A methionine on one of the target's helices lies against the nanobody's framework, CDR2 and CDR3 at once, while CDR3 also pairs backbone to backbone with a nearby strand. The target is a DUF3630 family protein from Gammaproteobacteria, possibly a single domain of it. All structures and outcomes here are computed, and none reflects a measured affinity.

Target sequence: MSYDANFDQTRLDQLAEQYLADNQVEGEVFFLSDSDDNRLDHARWQFEETEHDSLKGSGFKMHLMELLDTLLVYRAEHGKPNASQGVVKVCGRDLAIEWLPRGKFEELRNA

Starting nanobody: EVQLVESGGGLVQPGRSLTLSCAASGFKGNLDDGGWYRQAPGKQRELVAAIDDDGTDYIDSVRGRFTISRDNAKNSIYLQMNSLRPEDTALYYCARYQYNPRGNDERMYWGQGTQVTVSS

Backbone model:
């Protein structure tokens, strides 16, 4: 009902606790909704190849993709700015999210 | 355009079985990975089962009761749900993934969902 300012970080912390406990990885996941329904459409995984494979094999990737879809819908439903794209920064066992202005993902994708 | 259509939901009594199907159309290229998600009223959506070329994975509450499978000839994934419980009541969605051959980019496609209700 009302906006929960901790909605994103609480869920990211839970995901990290469940799926990053045995991994020492660093990288970024850029994500985008480019449709009117606010659903996750695209993600770019900027990690070493073996780390990306490990994140896939551990289940982290599938769960993060679902979570990002949920975060996109939640943020848009509450009318928050920058609700269509962002980055999740992975540093060891910590996850942080930064929401980005529209158009930023396309700059990075085309670079 | 890729379209995903779920089917096979319904109302069943506890202990019974259902099979969900997810058929993809408009597909160009490989949809190798996929999964089933569910969302009960007032709850966040959760992954239920996932399949890729390396195998399958399940959340603990369905392990041993649910089985995900893939039929590449029909461009479909399935969820066999046995020993259904009232807590399995939810709208079940499939998702499929398409890999970008130039990088680590992925696109996701979501179905509209099929309702499963487990009630006496």

Numbering runs sequentially along each chain, with no antibody scheme. The methionine is the target's M62, and the strand spans its D41 to W45.

## Variant 1: Y99E, N104R, D105I, R107H

Binder Y99 grazes target H52 and K61, and N104 pairs with target W45. Binder D105 forms a salt bridge with target R44, and R107 sits near the like-charged target R109. Taken together, the edits appear to disfavor binding and are dropped. No reliable pose emerges, so the cause cannot be traced.

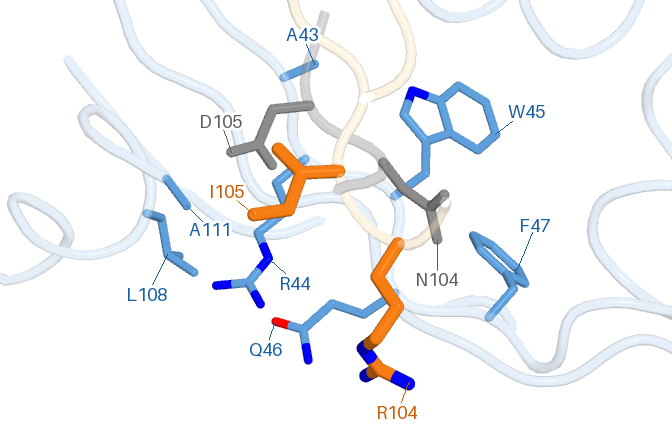
N104R and D105I, with old side chains gray, new ones orange, and target residues including A43, R44 and W45 blue. These views use one predicted model apiece and draw its polar contacts as dashes; the text counts only contacts that most of the models share.

## Variant 2: D105L

Leucine replaces the CDR3 aspartate that bridges to target R44. Predicted binding, relative to the starting design, moves downward, and the edit is dropped. The variant cannot be placed with confidence, but losing an acid beside target R44 and R109 is a plausible cause.

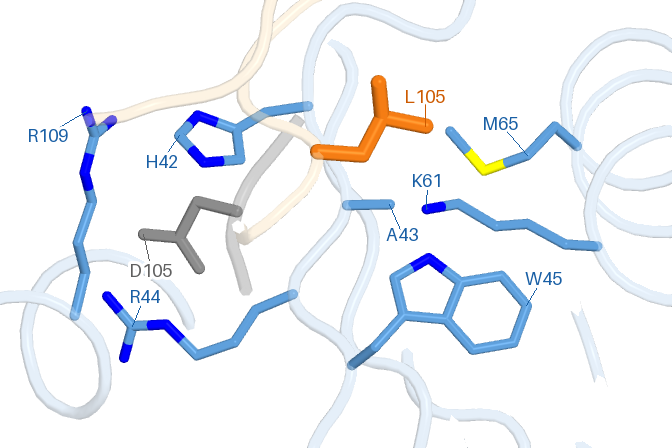
D105L laid onto the earlier design's pose, near target H42, R44 and R109.

## Variant 3: Y97F

This edit removes the hydroxyl from a CDR3 tyrosine resting on target M62. The expected effect on affinity is beneficial, and Y97F is carried forward. The phenylalanine touches both M62 and M65 of the target, and a wholly nonpolar ring probably suits these methionines better.

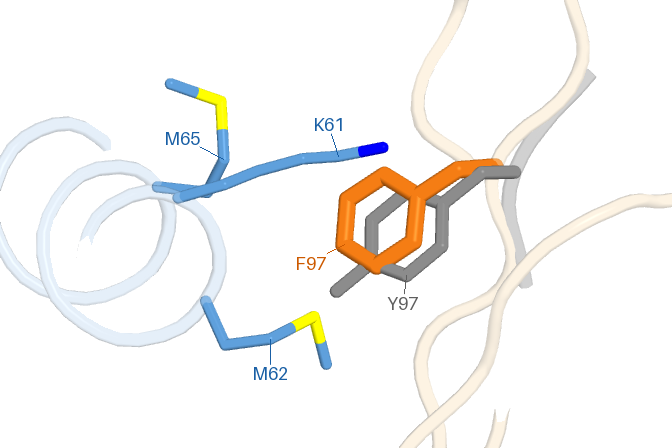
Y97F beside target K61, M62 and M65.

## Variant 4: D33K

In the best design so far, D33 of CDR1 forms a salt bridge with target K61. Taken on its own, reversing its charge appears to disfavor binding strongly, so D33 stays. The lysine lies against target M62, and binder Y37 loses its hydrogen bond to that residue's backbone. A positive charge is probably unwelcome so near target K61.

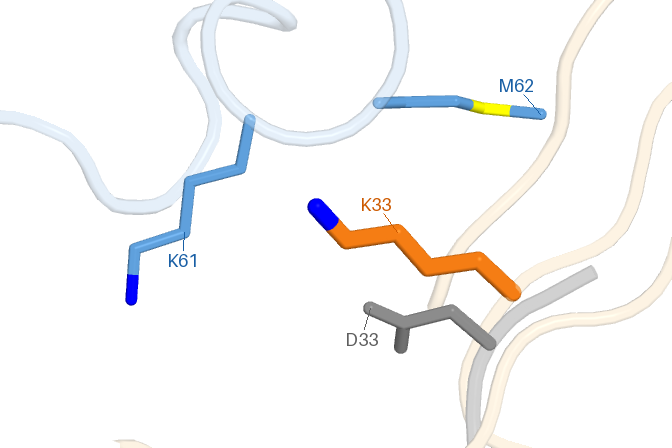
D33K beside target K61 and M62.

## Variant 5: F97D

Aspartate replaces the binder ring covering target M62 and M65. Modelled binding falls below that of the best design so far, and F97 stays. The aspartate gains a salt bridge with target K61, which apparently cannot repay the lost nonpolar packing.

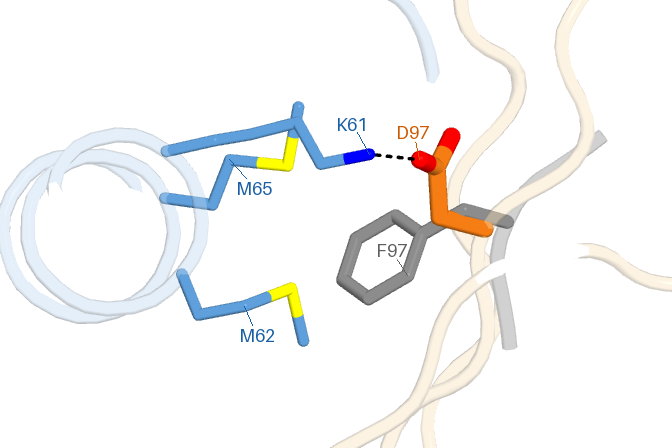
F97D with target K61, M62 and M65.

## Variant 6: D105E

Binder D105 now lies against target H42 and R44 and bridges to target R109. The predicted effect of lengthening it is beneficial, and D105E is carried forward. Glutamate keeps the salt bridge and hydrogen bonds to target H42, suggesting that the extra reach places the charge better.

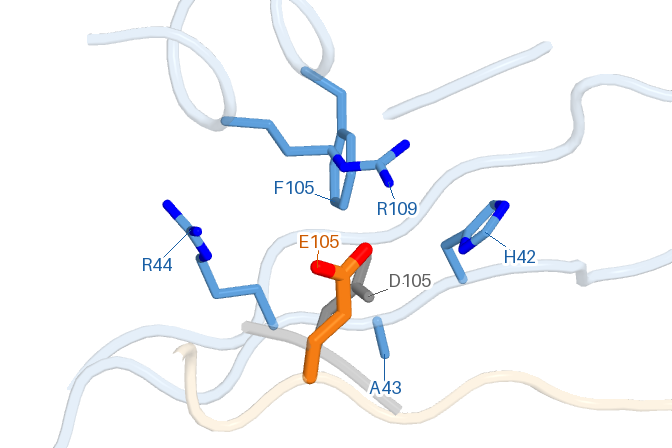
D105E among target H42, R44, F105 and R109.

## Variant 7: E106M

E106 of CDR3 pairs with the backbone of target A43 and forms a salt bridge with target K61. By itself, E106M appears binding-neutral in the model and is not kept. Methionine preserves the pairing and touches target W45, K61 and M65, so added packing may offset the lost salt bridge.

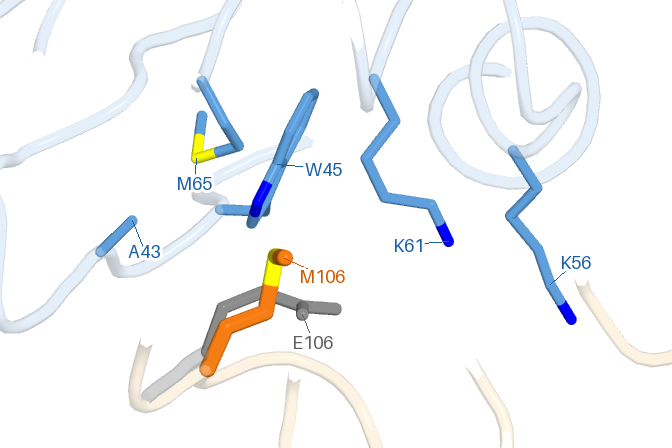
E106M among target A43, W45, K61 and M65.

## Variant 8: N104Y

N104 of CDR3 rests on target W45 and pairs with its backbone. Per the model, binding after N104Y moves sharply downward, so asparagine stays. Tyrosine keeps those contacts and reaches target H52, which binder Y99 stops touching. The ring may crowd the loop, but the contacts do not explain so large a drop.

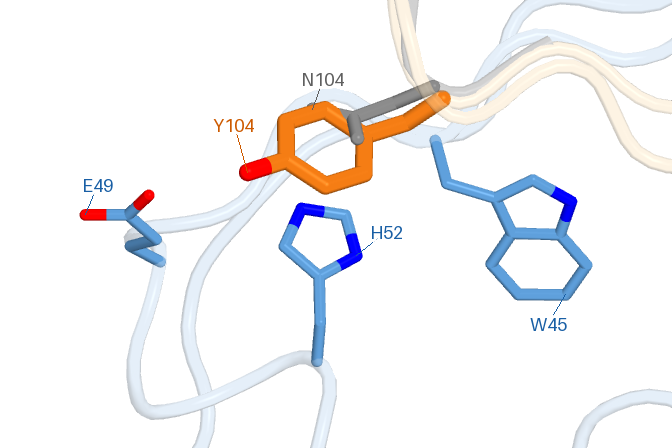
N104Y near target W45, E49 and H52.

## Variant 9: K28A, D57Y, G103S, E106Y

K28 of CDR1 and D57 of CDR2 make no lasting contact. Binder G103 bonds through its backbone to target R44, and E106 engages target A43 and K61. The expected effect on affinity is beneficial, and all four edits are carried forward.

Binder Y57 now lies on target S58 and G59. Binder Y106 keeps the backbone pairing, touches target W45, K61 and M65, and hydrogen bonds to that lysine. Contacts at binder positions 28 and 103 are unchanged, while binder D54 gains a salt bridge with target K56 and D33 loses its own. The tyrosines plausibly add useful surface, though neither is isolated here.

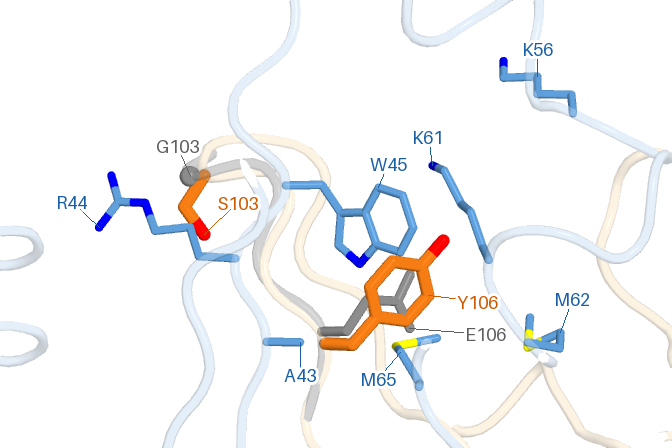
E106Y and G103S near target A43, R44, W45, K61 and M65.

## Variant 10: Y57E, Y99L, Y106T, R107K

Binder Y57 covers target S58 and G59, Y106 covers target W45, K61 and M65, and R107 touches target D41 and H42. Binder Y99 has no stable partner. As a group, the edits are predicted to disfavor binding and are dropped.

Binder E57 trades its packing for a hydrogen bond to target H63, and L99 stays unengaged. Binder T106 bonds to target W45 but loses K61, while K107 bridges to target D41. The new polar contacts may not make up for the lost rings.

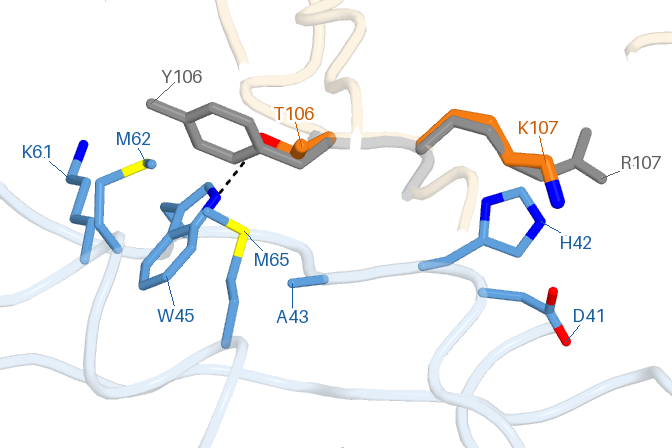
Y106T and R107K near target D41, H42, W45 and M65.

## Variant 11: Y57L, Y99Q, Y106V, M108N

The same three tyrosines change along with binder M108, which touches target L40 through A43 and M65. Modelled binding moves neither up nor down, and the edits are not kept.

Binder L57 only brushes the target, Q99 finds no partner, and V106 and N108 pack less widely but keep their backbone pairing. New hydrogen bonds from binder Q44, R45 and G111 to target Q14, T70 and R39, respectively, may compensate.

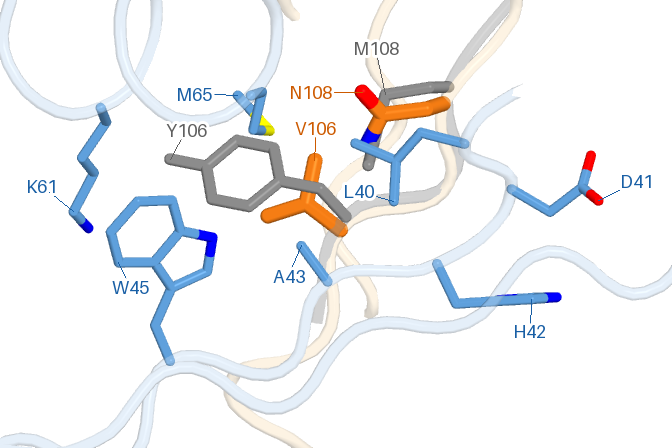
Y106V and M108N near target L40, D41, A43 and M65.

## Variant 12: Y99S

Y99 of CDR3 has no consistent contact in the best design so far. Taken on its own, Y99S is predicted to disfavor binding strongly and is dropped. Serine finds no partner either, but binder S103 and E105 lose contacts with target R44, and E105 its bond to target H42. The tyrosine may support the loop's shape, although glutamine is tolerated within variant 11, so the cause remains uncertain.

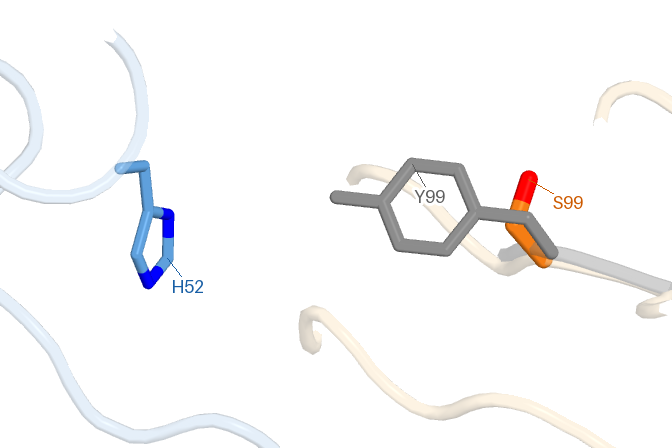
Y99S with target H52.

## Variant 13: F97Y, N104R, E105D, R107E

Two edits reverse earlier gains, at binder F97 on the target methionines and E105 beside target R109. The others replace binder N104, paired with target W45, and R107, lying on target D41 and H42. The expected effect on affinity is severely detrimental, and nothing is kept.

Binder Y97 and D105 remain well engaged, but R104 loses the backbone pairing and E107 leaves target D41, perhaps repelled. Both losses could add to the cost of the reversals.

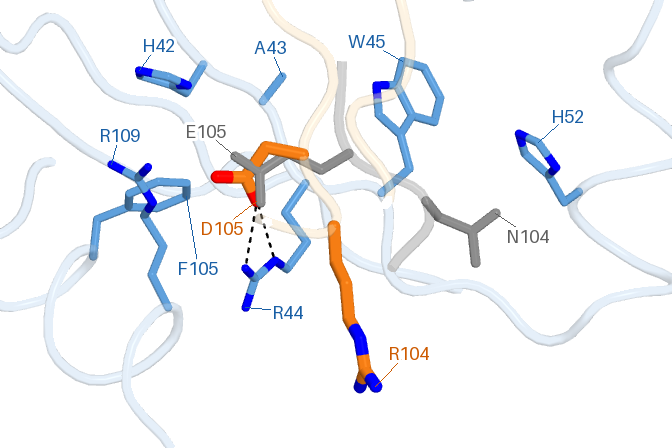
E105D and N104R near target H42, R44, W45 and R109.

## Variant 14: M108I

M108 of CDR3 spreads over target L40 through A43 and M65, pairing with the backbone of target D41. On its own, M108I appears to favor binding in the model and is carried forward. Isoleucine retains the pairing and touches target L40, H42 and M65, while binder W110 gains a hydrogen bond to target D69. The stiffer, branched side chain may steady the strand conformation.

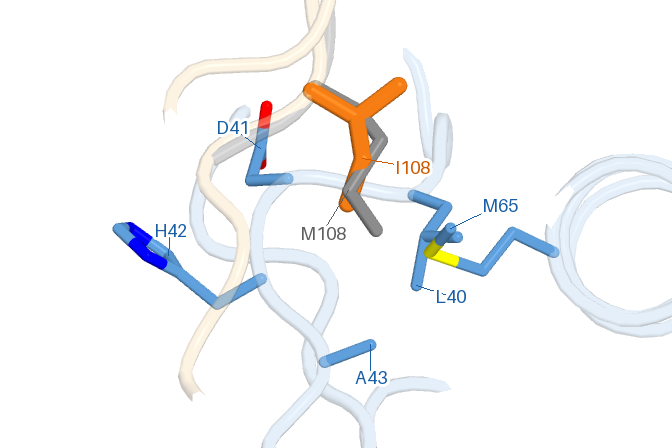
M108I among target L40, D41, H42 and M65.

## Variant 15: L31V, Y57D, S103G, I108V

L31 of CDR1 has no regular partner, and binder Y57 now covers target Y19, S58 and G59. Binder S103 bonds to target R44, and I108 touches target L40, H42 and M65. Predicted binding moves downward, and the edits are dropped.

Binder D57 hydrogen bonds to target Y19 and H63, but G103 loses its bond and V108 no longer reaches target H42 or M65. Binder Y37 also leaves target M62. Thinner packing is a likely cause, though no single edit can be blamed.

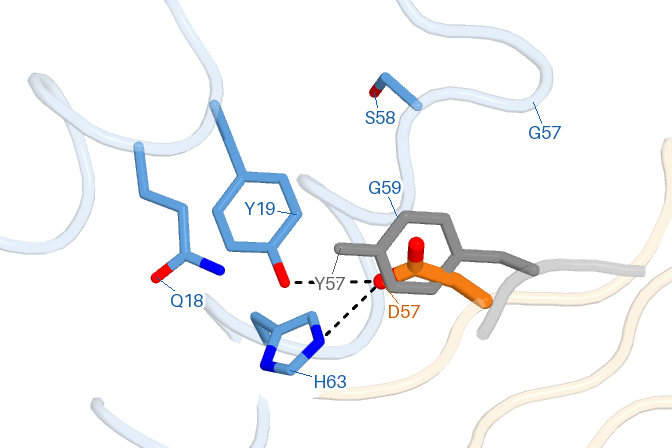
Y57D near target Y19, S58, G59 and H63.

## Variant 16: R107K

Binder R107 lies on target D41 and H42, now with a salt bridge to the aspartate. No effect on affinity is expected from R107K, and arginine stays. Lysine keeps the bridge and the histidine contact, so either positive side chain seems to serve.

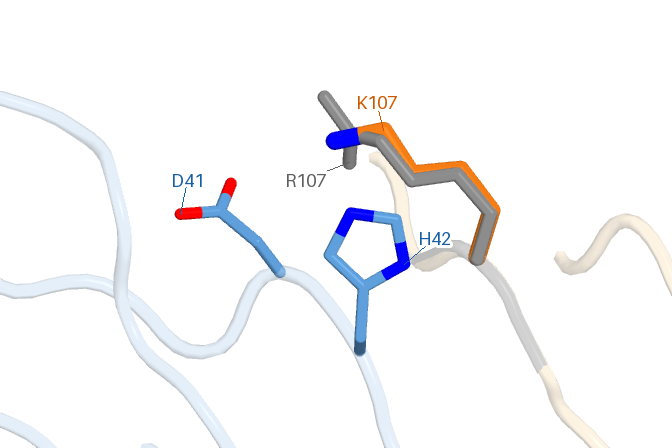
R107K beside target D41 and H42.

## Variant 17: T56Q, Y57H, S103Q, R107S

Binder T56 skims target G57, and Y57 covers target Y19, S58 and G59. Binder S103 bonds to target R44, and R107 bridges to target D41. Together, the edits are predicted to disfavor binding and are dropped.

Binder H57, Q103 and S107 hydrogen bond to target G57, R44 and H42, respectively, while Q56 is unengaged. Losing the salt bridge and some packing against target Y19, W45 and M62 may outweigh those bonds.

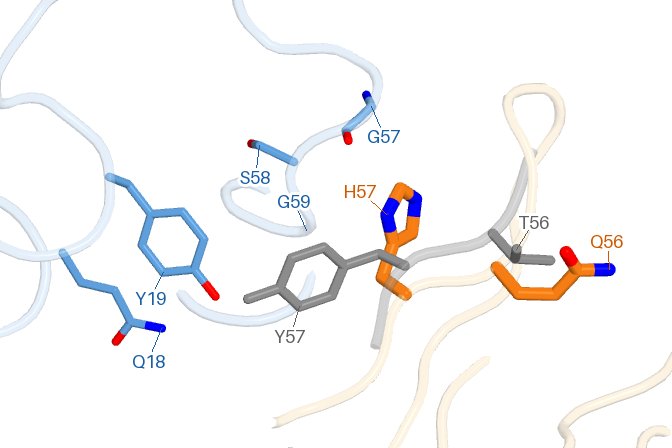
Y57H and T56Q near target Y19, G57, S58 and G59.

## Variant 18: Y57G

This edit removes the CDR2 side chain lying on target Y19, S58 and G59. Computed binding moves downward from the best design so far, and tyrosine stays. Glycine makes no lasting contact, and framework Y37 and L47 lose packing against target M62 and G59, respectively. The ring probably helps seat this face of the nanobody.

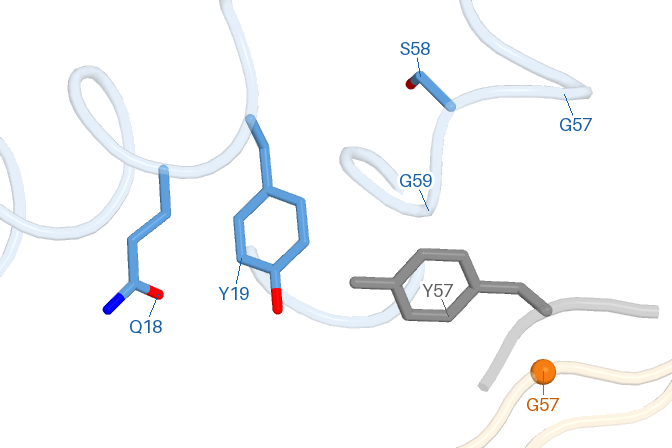
Y57G near target Y19, S58 and G59.

## The final design

The overall best is variant 14, which carries K28A, D57Y, Y97F, G103S, D105E, E106Y and M108I. It is predicted to bind far better than the start, with a confidently modelled interface.

Final sequence: EVQLVESGGGLVQPGRSLTLSCAASGFAGNLDDGGWYRQAPGKQRELVAAIDDDGTYYIDSVRGRFTISRDNAKNSIYLQMNSLRPEDTALYYCARFQYNPRSNEYRIYWGQGTQVTVSS

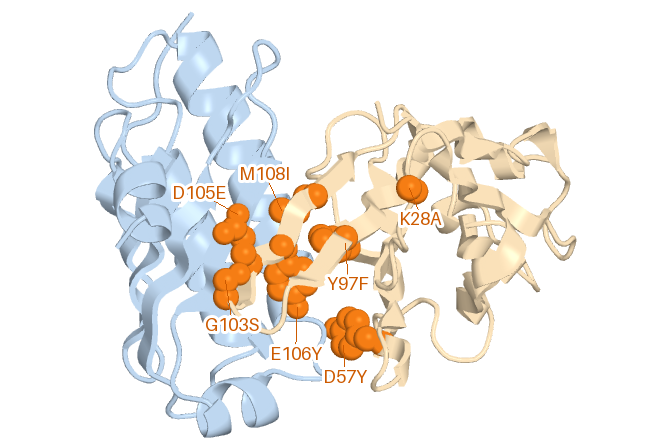
The whole final complex, with the target pale blue, the binder pale orange and side chains that differ from the start as orange spheres.

## What the target wants

The predictions favor a CDR3 whose positions 104, 106 and 108 pair with the backbones of target W45, A43 and D41. Along this stretch of the binder they prefer asparagine at 104, an acid at 105 with glutamate ahead of aspartate, and isoleucine over methionine at 108. Arginine and lysine serve equally at 107. Position 106 is more permissive, and its tyrosine is supported only as part of a group.

Around target M62 and M65, the predictions favor phenylalanine at binder 97, with tyrosine at binder 57 covering the neighboring target loop. Framework Y37, R45, L47 and W110 carry much of the remaining interface, though no variant edits them.

The binder edits to avoid are lysine at 33, glycine at 57, aspartate at 97, serine at 99, bulky replacements at 104 and nonpolar ones at 105. Trading packing for new polar contacts at 57 or 97 brings no predicted gain in any variant that does so.